The target was a bacterial polymerase nucleotidyl transferase domain-containing protein.

Target sequence: MVEGVLTMQEKELKIIERFKNLVSQKVKIYELRIFGSRVRGNATEESDLDVFLVVYRLDHSTEKYISDCAWEAGFPEDIIIIPVTISLDTLRNSPIRESVFIKNVYREGIAV

Starting nanobody, numbered sequentially along the chain: EVQLVESGGGLVQAGGSLRLSCVASGITIDRSNLAWYRQPPGNERDWVATILKYVAFYADSVKGRFTVSRDNAKNTLYLQMNSLEPEDTATYYCWDDYSKIWGQGTLVTVSS

In silico complex, binder last:
């Protein structure tokens, strides 16, 4: 099985790096990974950019800020960035870390 | 202020189904890390399911039987419980991980 064969356009990487830089202005990032169809090489031009984002502190205000950053970074390129965000504490200390979703993000996702 | 109000609990025979609701106020449910927990009589609170954006996570004991979802227009989190077993008897709580707020709970009793 050929898993994790990744194709990633330079444009998409620049967009995600801009997103990461914007978030970092107010939110301390532990880790960011790109996942989903764009990582598996079956994306279309209309596909969303899915990112898995681990931050040190997460509440309603930081979630809104992250969402605003995703819109700002994606809008000029007509791309929708979908951040799936979790706090580091929840990732380490809850049963969801053993889920198929989380395991696949770490197996197949591209660290940025 | 953040409030979570559960409803939909009741008495049901084994093999039956129930749909629980958690109506949120003071927060926007589509940008929250929301979870269902349950507390069986005389026991500690156990994790049941979590929803992050479009991704759902389930405890092994409920996989394939329970489905978590949300309706952003109604600011409501749902738990669809199918193939209920007597071991599912518990008070079910909605939890917002960002604000650290519990609902008041709704009792589910599954008779054999």
């Amino acid at each position: 099985m050929v898993e994790g064969v990744l194709t990633m356009q330079e444009k998409e990487l620049k967009i995600i790096e801009r997103f990461k830089n914007l978030v970092s202005q107010k939110v301390k990032i532990y880790e960011l990974r790109i996942f989903g169809s764009r990582v598996r090489g079956n994306a279309t031009e209309e596909s969303d950019l899915d990112v898995f984002l681990v931050v040190y502190r997460l509440d309603h205000s930081t979630e809104k800020y992250i969402s605003d950053c995703a819109w700002e970074a994606g809008f000029p390129e007509d791309i929708i960035i979908i951040p799936v965000t979790i706090s580091l504490d929840t990732l380490r200390n809850s049963p969801i870390r053993e889920s198929v979703f989380i395991k696949n993000v770490y197996r197949e996702g591209i660290a940025v | 202020e953040v409030q979570l109000v559960e409803s939909g609990g009741g008495l049901v025979q084994a093999g039956g189904s129930l749909r629980l609701s958690c109506v949120a106020s003071g927060i926007t449910i589509d940008r929250s890390n929301l979870a269902w927990y349950r507390q069986p009589p005389g026991n500690e609170r156990d994790w049941v399911a979590t929803i992050l954006k479009y991704v759902a996570f389930y405890a092994d004991s409920v996989k394939g039987r329970f489905t978590v979802s949300r309706d952003n227009a109604k600011n409501t989190l749902y738990l669809q419980m199918n193939s209920l077993e007597p071991e599912d008897t518990a008070t079910y709580y909605c939890w917002d991980d960002y604000s650290k707020i519990w609902g008041q709970g709704t009792l589910v009793t599954v008779s054999s």

All structures and changes in binding described here were computed predictions, not measurements.

The first candidate, S99H in the binder's CDR3, was strongly disfavored by the calculation. The serine had only grazed target H60. With histidine in its place, the nanobody could not be positioned reliably on the target, so no particular contact could be blamed.

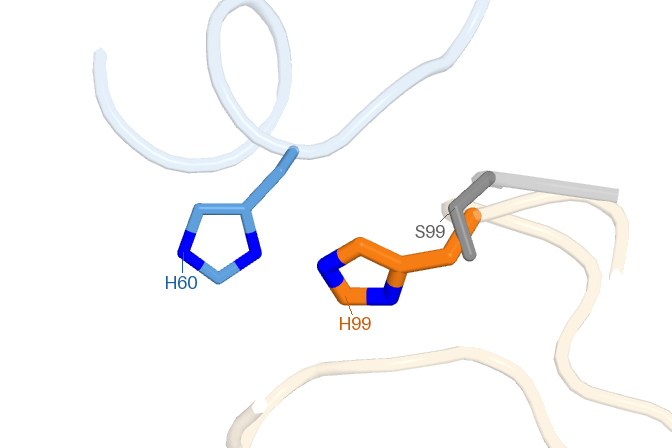
Binder S99H near target H60, with the old side chain in gray, the new one in orange and target residues in blue. Here and below, any dashes link polar atoms that lie close in one sampled model; the text counts only contacts that most of the models share.

Combining R31P in CDR1 with D96A and Y98P in CDR3 made predicted affinity fall sharply, again without a reliable bound structure. In the starting binder, R31 lay near the like-charged target K64, D96 hydrogen-bonded to target H60, and Y98 rested against target L58, D59, H60 and E63, also hydrogen-bonding to the last. Removing these CDR3 side chains or constraining the loops with proline could have been responsible.

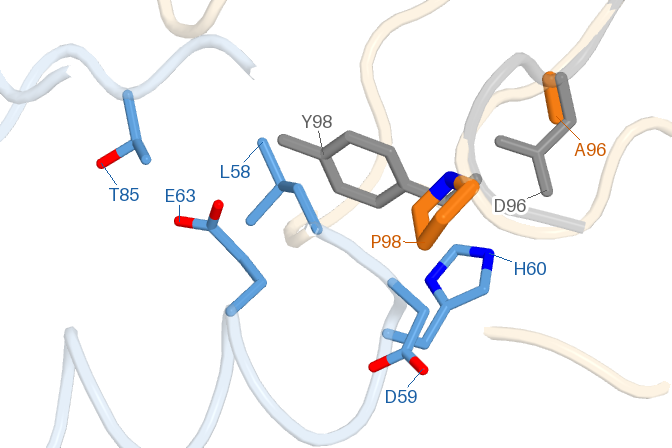
Y98P and D96A, laid onto the earlier design's pose, with target L58, D59, H60, E63 and T85.

R31G alone was predicted to be beneficial and was carried forward. Glycine made only slight contact with target E63, but the substitution removed a positive charge from beside target K64, probably relieving repulsion. Binder K53 also gained packing against target I82.

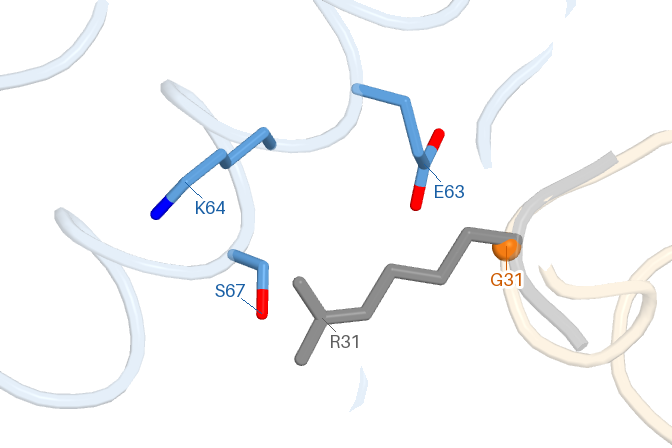
R31G with target E63, K64 and S67.

With Y54I in CDR2, predicted affinity fell relative to the best design so far. Isoleucine preserved the tyrosine's packing against target I82 and V84 but could not supply its hydrogen bond to target D50, and binder L52 lost contact with target I86. Hydrophobic contact alone seemed an incomplete replacement for the ring and its hydroxyl.

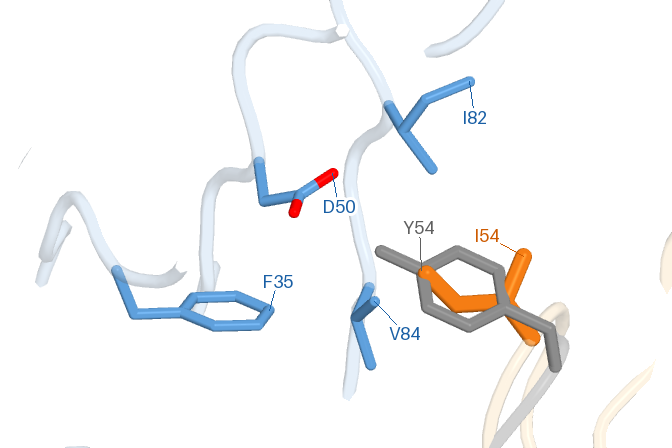
Y54I with target F35, D50, I82 and V84.

The CDR3 substitution D97H was predicted to be highly deleterious. Both aspartate and histidine hydrogen-bonded to target T90, so the local contact did not explain the result. Elsewhere, binder K53 lost its salt bridge to target E63 and its contact with target I82, suggesting a wider disturbance of the fit.

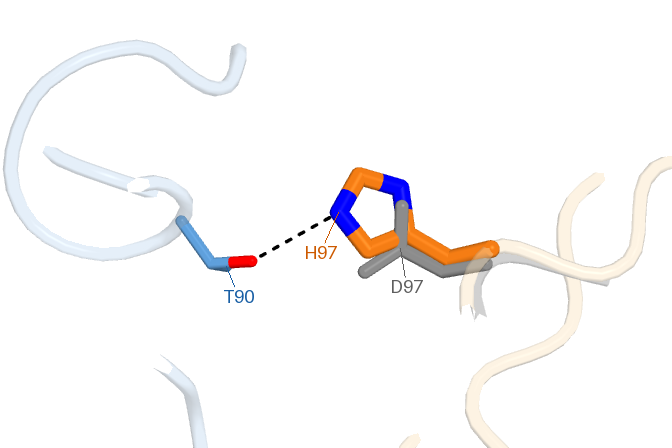
D97H beside target T90.

The calculation disfavored binder S99I. Like serine, isoleucine merely brushed target H60. Binder T28 gained a backbone hydrogen bond to that histidine, but binder D96 lost its own bond to it, and binder K53 separated from target I82. The branched side chain may have unsettled its neighbors while adding little itself.

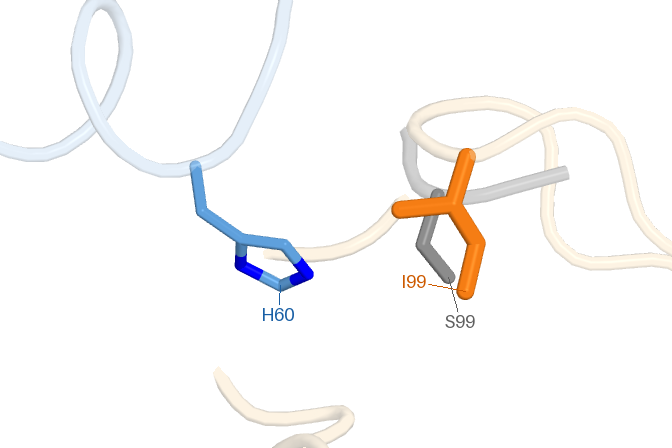
Binder S99I beside target H60.

At the same position, S99Y caused a large fall in predicted affinity. Tyrosine did pack against target H60, and binder L52 and V55 gained contacts with target I96 and V84, respectively. However, binder I27 and D96 lost their interactions with H60, and binder K53 again left target I82. Taken with histidine and isoleucine, this suggested that side chains larger than serine crowded the arrangement around H60.

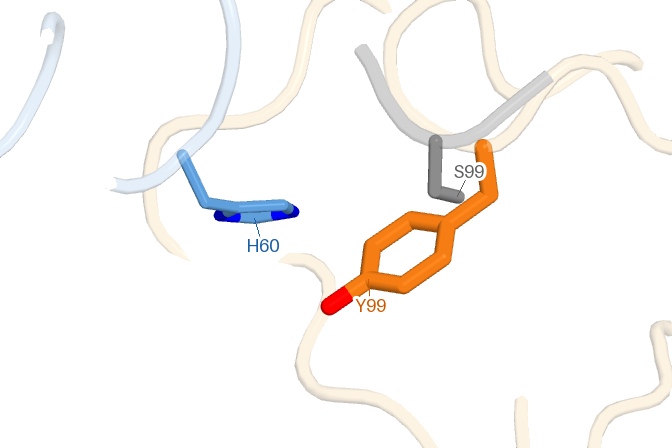
Binder S99Y beside target H60.

Predicted affinity rose with F57L in CDR2, which joined R31G in the best design so far. Leucine lay against the same target residues as phenylalanine: I96, S99 and F101. New hydrogen bonds linked the binder's T28 backbone to target H60 and binder K53 to target S67, and binder Y54 reached target P83. Meanwhile, binder I27, L52 and K53 lost packing against target H60, V84 and I82, respectively. The smaller hydrophobic side chain may have let the nanobody settle differently while still covering this largely nonpolar patch.

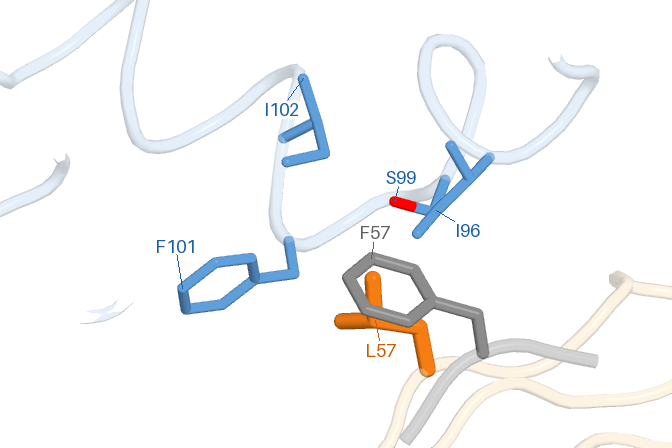
F57L with target I96, S99, F101 and I102.

The next candidate paired T28D with L34M in CDR1 and was predicted to be neutral, so it was not retained. Binder position 28 bonded to target H60 through its backbone, which either residue could provide. Neither leucine nor methionine at position 34 made persistent contact with the target.

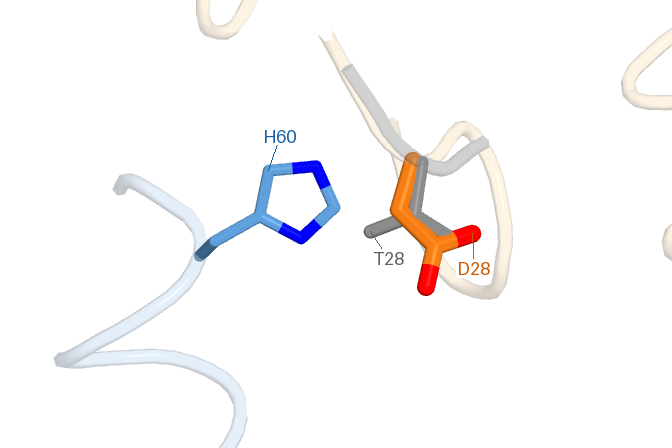
T28D beside target H60.

S32N in CDR1 together with Y54H was disfavored. Asparagine turned a marginal contact with target H60 into a hydrogen bond, while histidine kept the tyrosine's contact with target I82 but not with P83. Surrounding interactions shifted both ways: for example, binder Y98 gained a hydrogen bond to target E63, whereas binder T28 and K53 lost theirs to target H60 and S67. The effects of the two substitutions could not be separated, although the result agreed with the earlier preference for tyrosine at position 54.

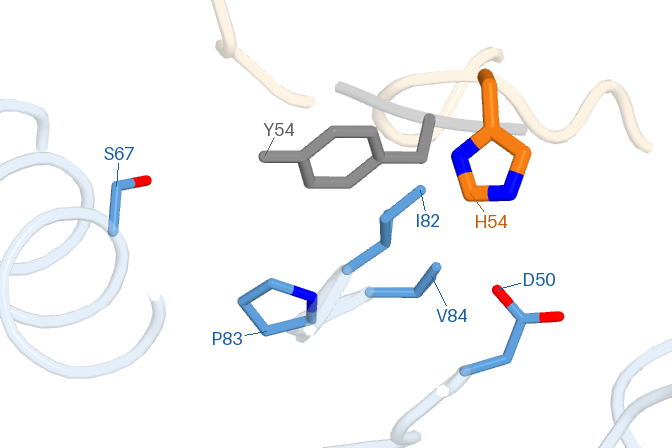
Y54H with target D50, S67, I82, P83 and V84.

For D30Y in CDR1 with K53L and V55L in CDR2, predicted affinity fell steeply. Binder position 30 remained at the fringe of target H60, and position 55 still lay against target V84 and F101. The clearest change was at position 53, where leucine gave up the salt bridge to target E63 and the hydrogen bond to target S67. A nonpolar side chain beside these polar residues may have been costly, even though binder Y98 gained a bond to E63, but K53L was not tested alone.

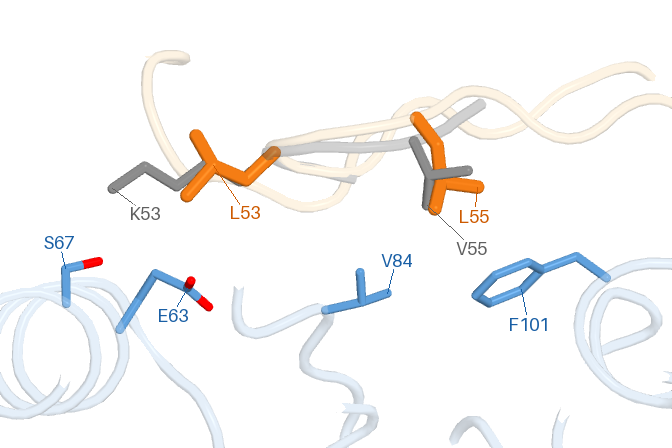
V55L and K53L with target E63, S67, V84 and F101.

A candidate carrying T28D, S32Q and D97I was strongly disfavored. Glutamine packed against and hydrogen-bonded to target H60, which serine had scarcely reached, and binder I27 and Y98 gained interactions with target H60 and E63, respectively. Binder position 28 lost its backbone bond, however, and isoleucine lacked even the aspartate's light contact with target S87 and T90. In view of D97H, loss of the aspartate was a plausible but unproven cause.

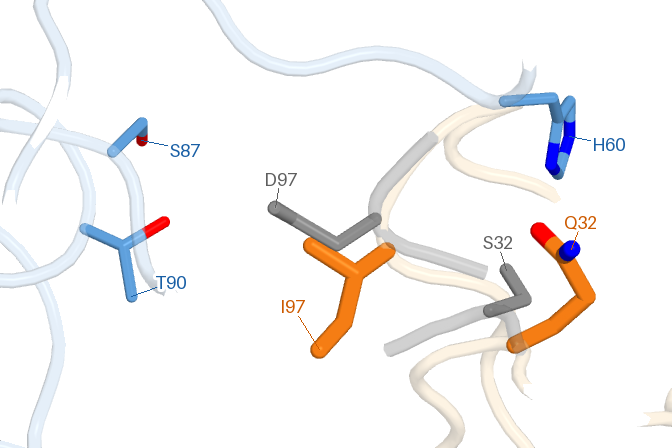
S32Q and D97I with target H60, S87 and T90.

L57Q was predicted to be deleterious. Glutamine stayed against target S99 and F101 and added hydrogen bonds to that serine and to the target backbone at V100 and F101, but it lost the leucine's contact with target I96. Among other shifts, binder L52 moved from target I86 to I96. The new bonds may not have repaid the cost of removing a polar amide from water at a mostly hydrophobic site.

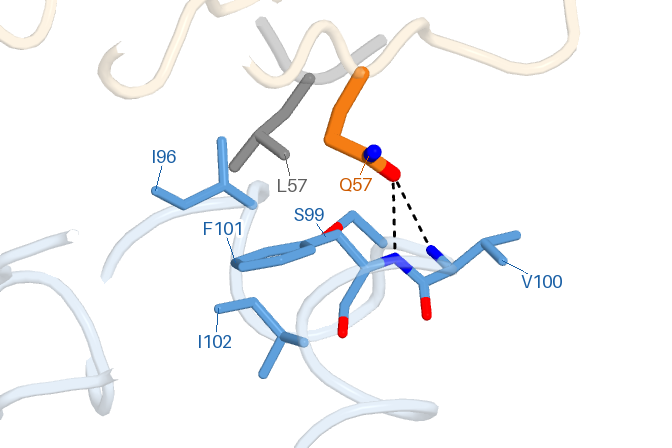
L57Q with target I96, S99, V100, F101 and I102.

T28D combined with K53G was favored by the calculation, and both were carried forward. Aspartate kept the backbone bond to target H60, while glycine gave up the lysine's interactions with target E63 and S67. Binder Y54 left target P83, but binder I27 regained target H60, and binder L52 packed against target V84 and I96. The salt bridge was therefore dispensable in this setting. Glycine may have allowed a closer fit that leucine had not, although the gain could be assigned only to the pair.

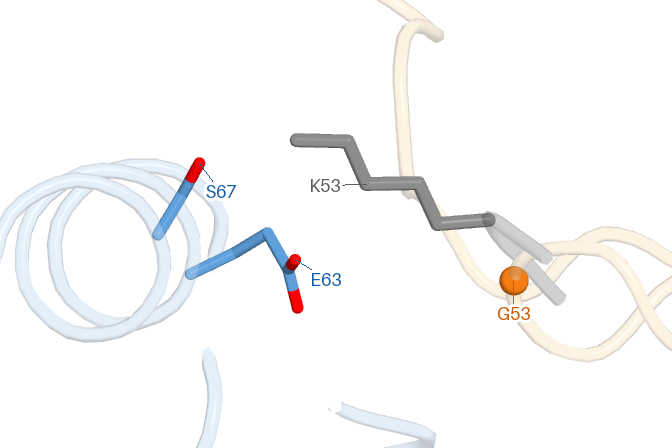
K53G with target E63 and S67.

Adding D30S, S32A and V55I raised predicted affinity, and this candidate became the best design so far. Serine at position 30 lightly touched target E63, where aspartate had made no lasting contact. Alanine at position 32 exchanged a hydrogen bond to target H60 for glancing contacts with H60 and E63. Isoleucine covered target V84 and F101 as valine had, and binder D96 gained packing against target H60. Less negative charge near E63 and more nonpolar bulk at position 55 were both possible contributors.

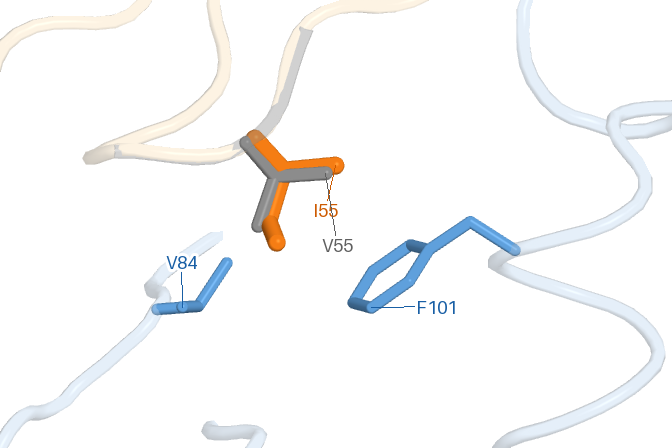
V55I with target V84 and F101.

Y98F left predicted affinity essentially unchanged, and tyrosine was kept. Phenylalanine preserved the packing against target L58, D59, H60 and E63, although the hydrogen bond to E63 disappeared, as did the packing of binder D96 against H60. The ring thus appeared to matter more than its hydroxyl.

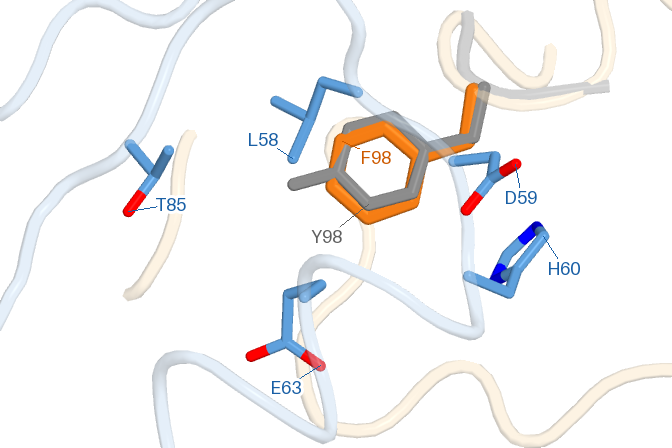
Y98F with target L58, D59, H60, E63 and T85.

The best design overall carried T28D, D30S, R31G, S32A, K53G, V55I and F57L. Its interface was modelled with confidence, and its predicted affinity was far above that of the starting nanobody.

Final sequence: EVQLVESGGGLVQAGGSLRLSCVASGIDISGANLAWYRQPPGNERDWVATILGYIALYADSVKGRFTVSRDNAKNTLYLQMNSLEPEDTATYYCWDDYSKIWGQGTLVTVSS

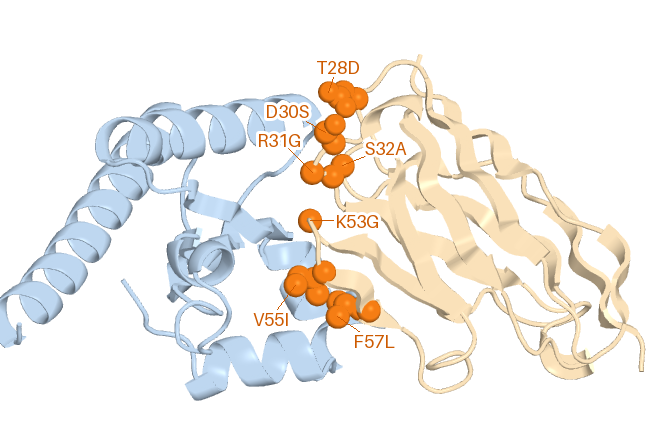
The final complex, with the target in pale blue, the binder in pale orange and side chains that differ from the start as orange spheres.

Overall, the predictions favored a binder that covered the target's hydrophobic surface with CDR2 and the adjoining framework. Binder W47 met target P95 and I96, binder T50 met I96, and binder L52 spanned target V84, I86, I96 and F101. Aliphatic side chains suited the positions beside F101, with isoleucine retained at binder position 55 and leucine preferred to phenylalanine or glutamine at 57. Tyrosine was favored at position 54, where it could both lie against target I82 and V84 and hydrogen-bond to target D50.

Around target H60, the favored arrangement used binder I27, the backbone of residue 28, D96 and an aromatic ring at 98. Binder D97 bonded to target T90, and binder N33 to the backbone of target T85. Small, uncharged residues were favored at binder positions 30, 31, 32, 53 and 99, although the evidence for 30, 32 and 53 came only from combined substitutions. The predictions argued against a positive charge near target K64, bulk at binder position 99, replacement of binder Y54 or D97 and, less certainly, proline in the contacting loops. Extra hydrogen bonds were not in themselves a reliable route to higher predicted affinity.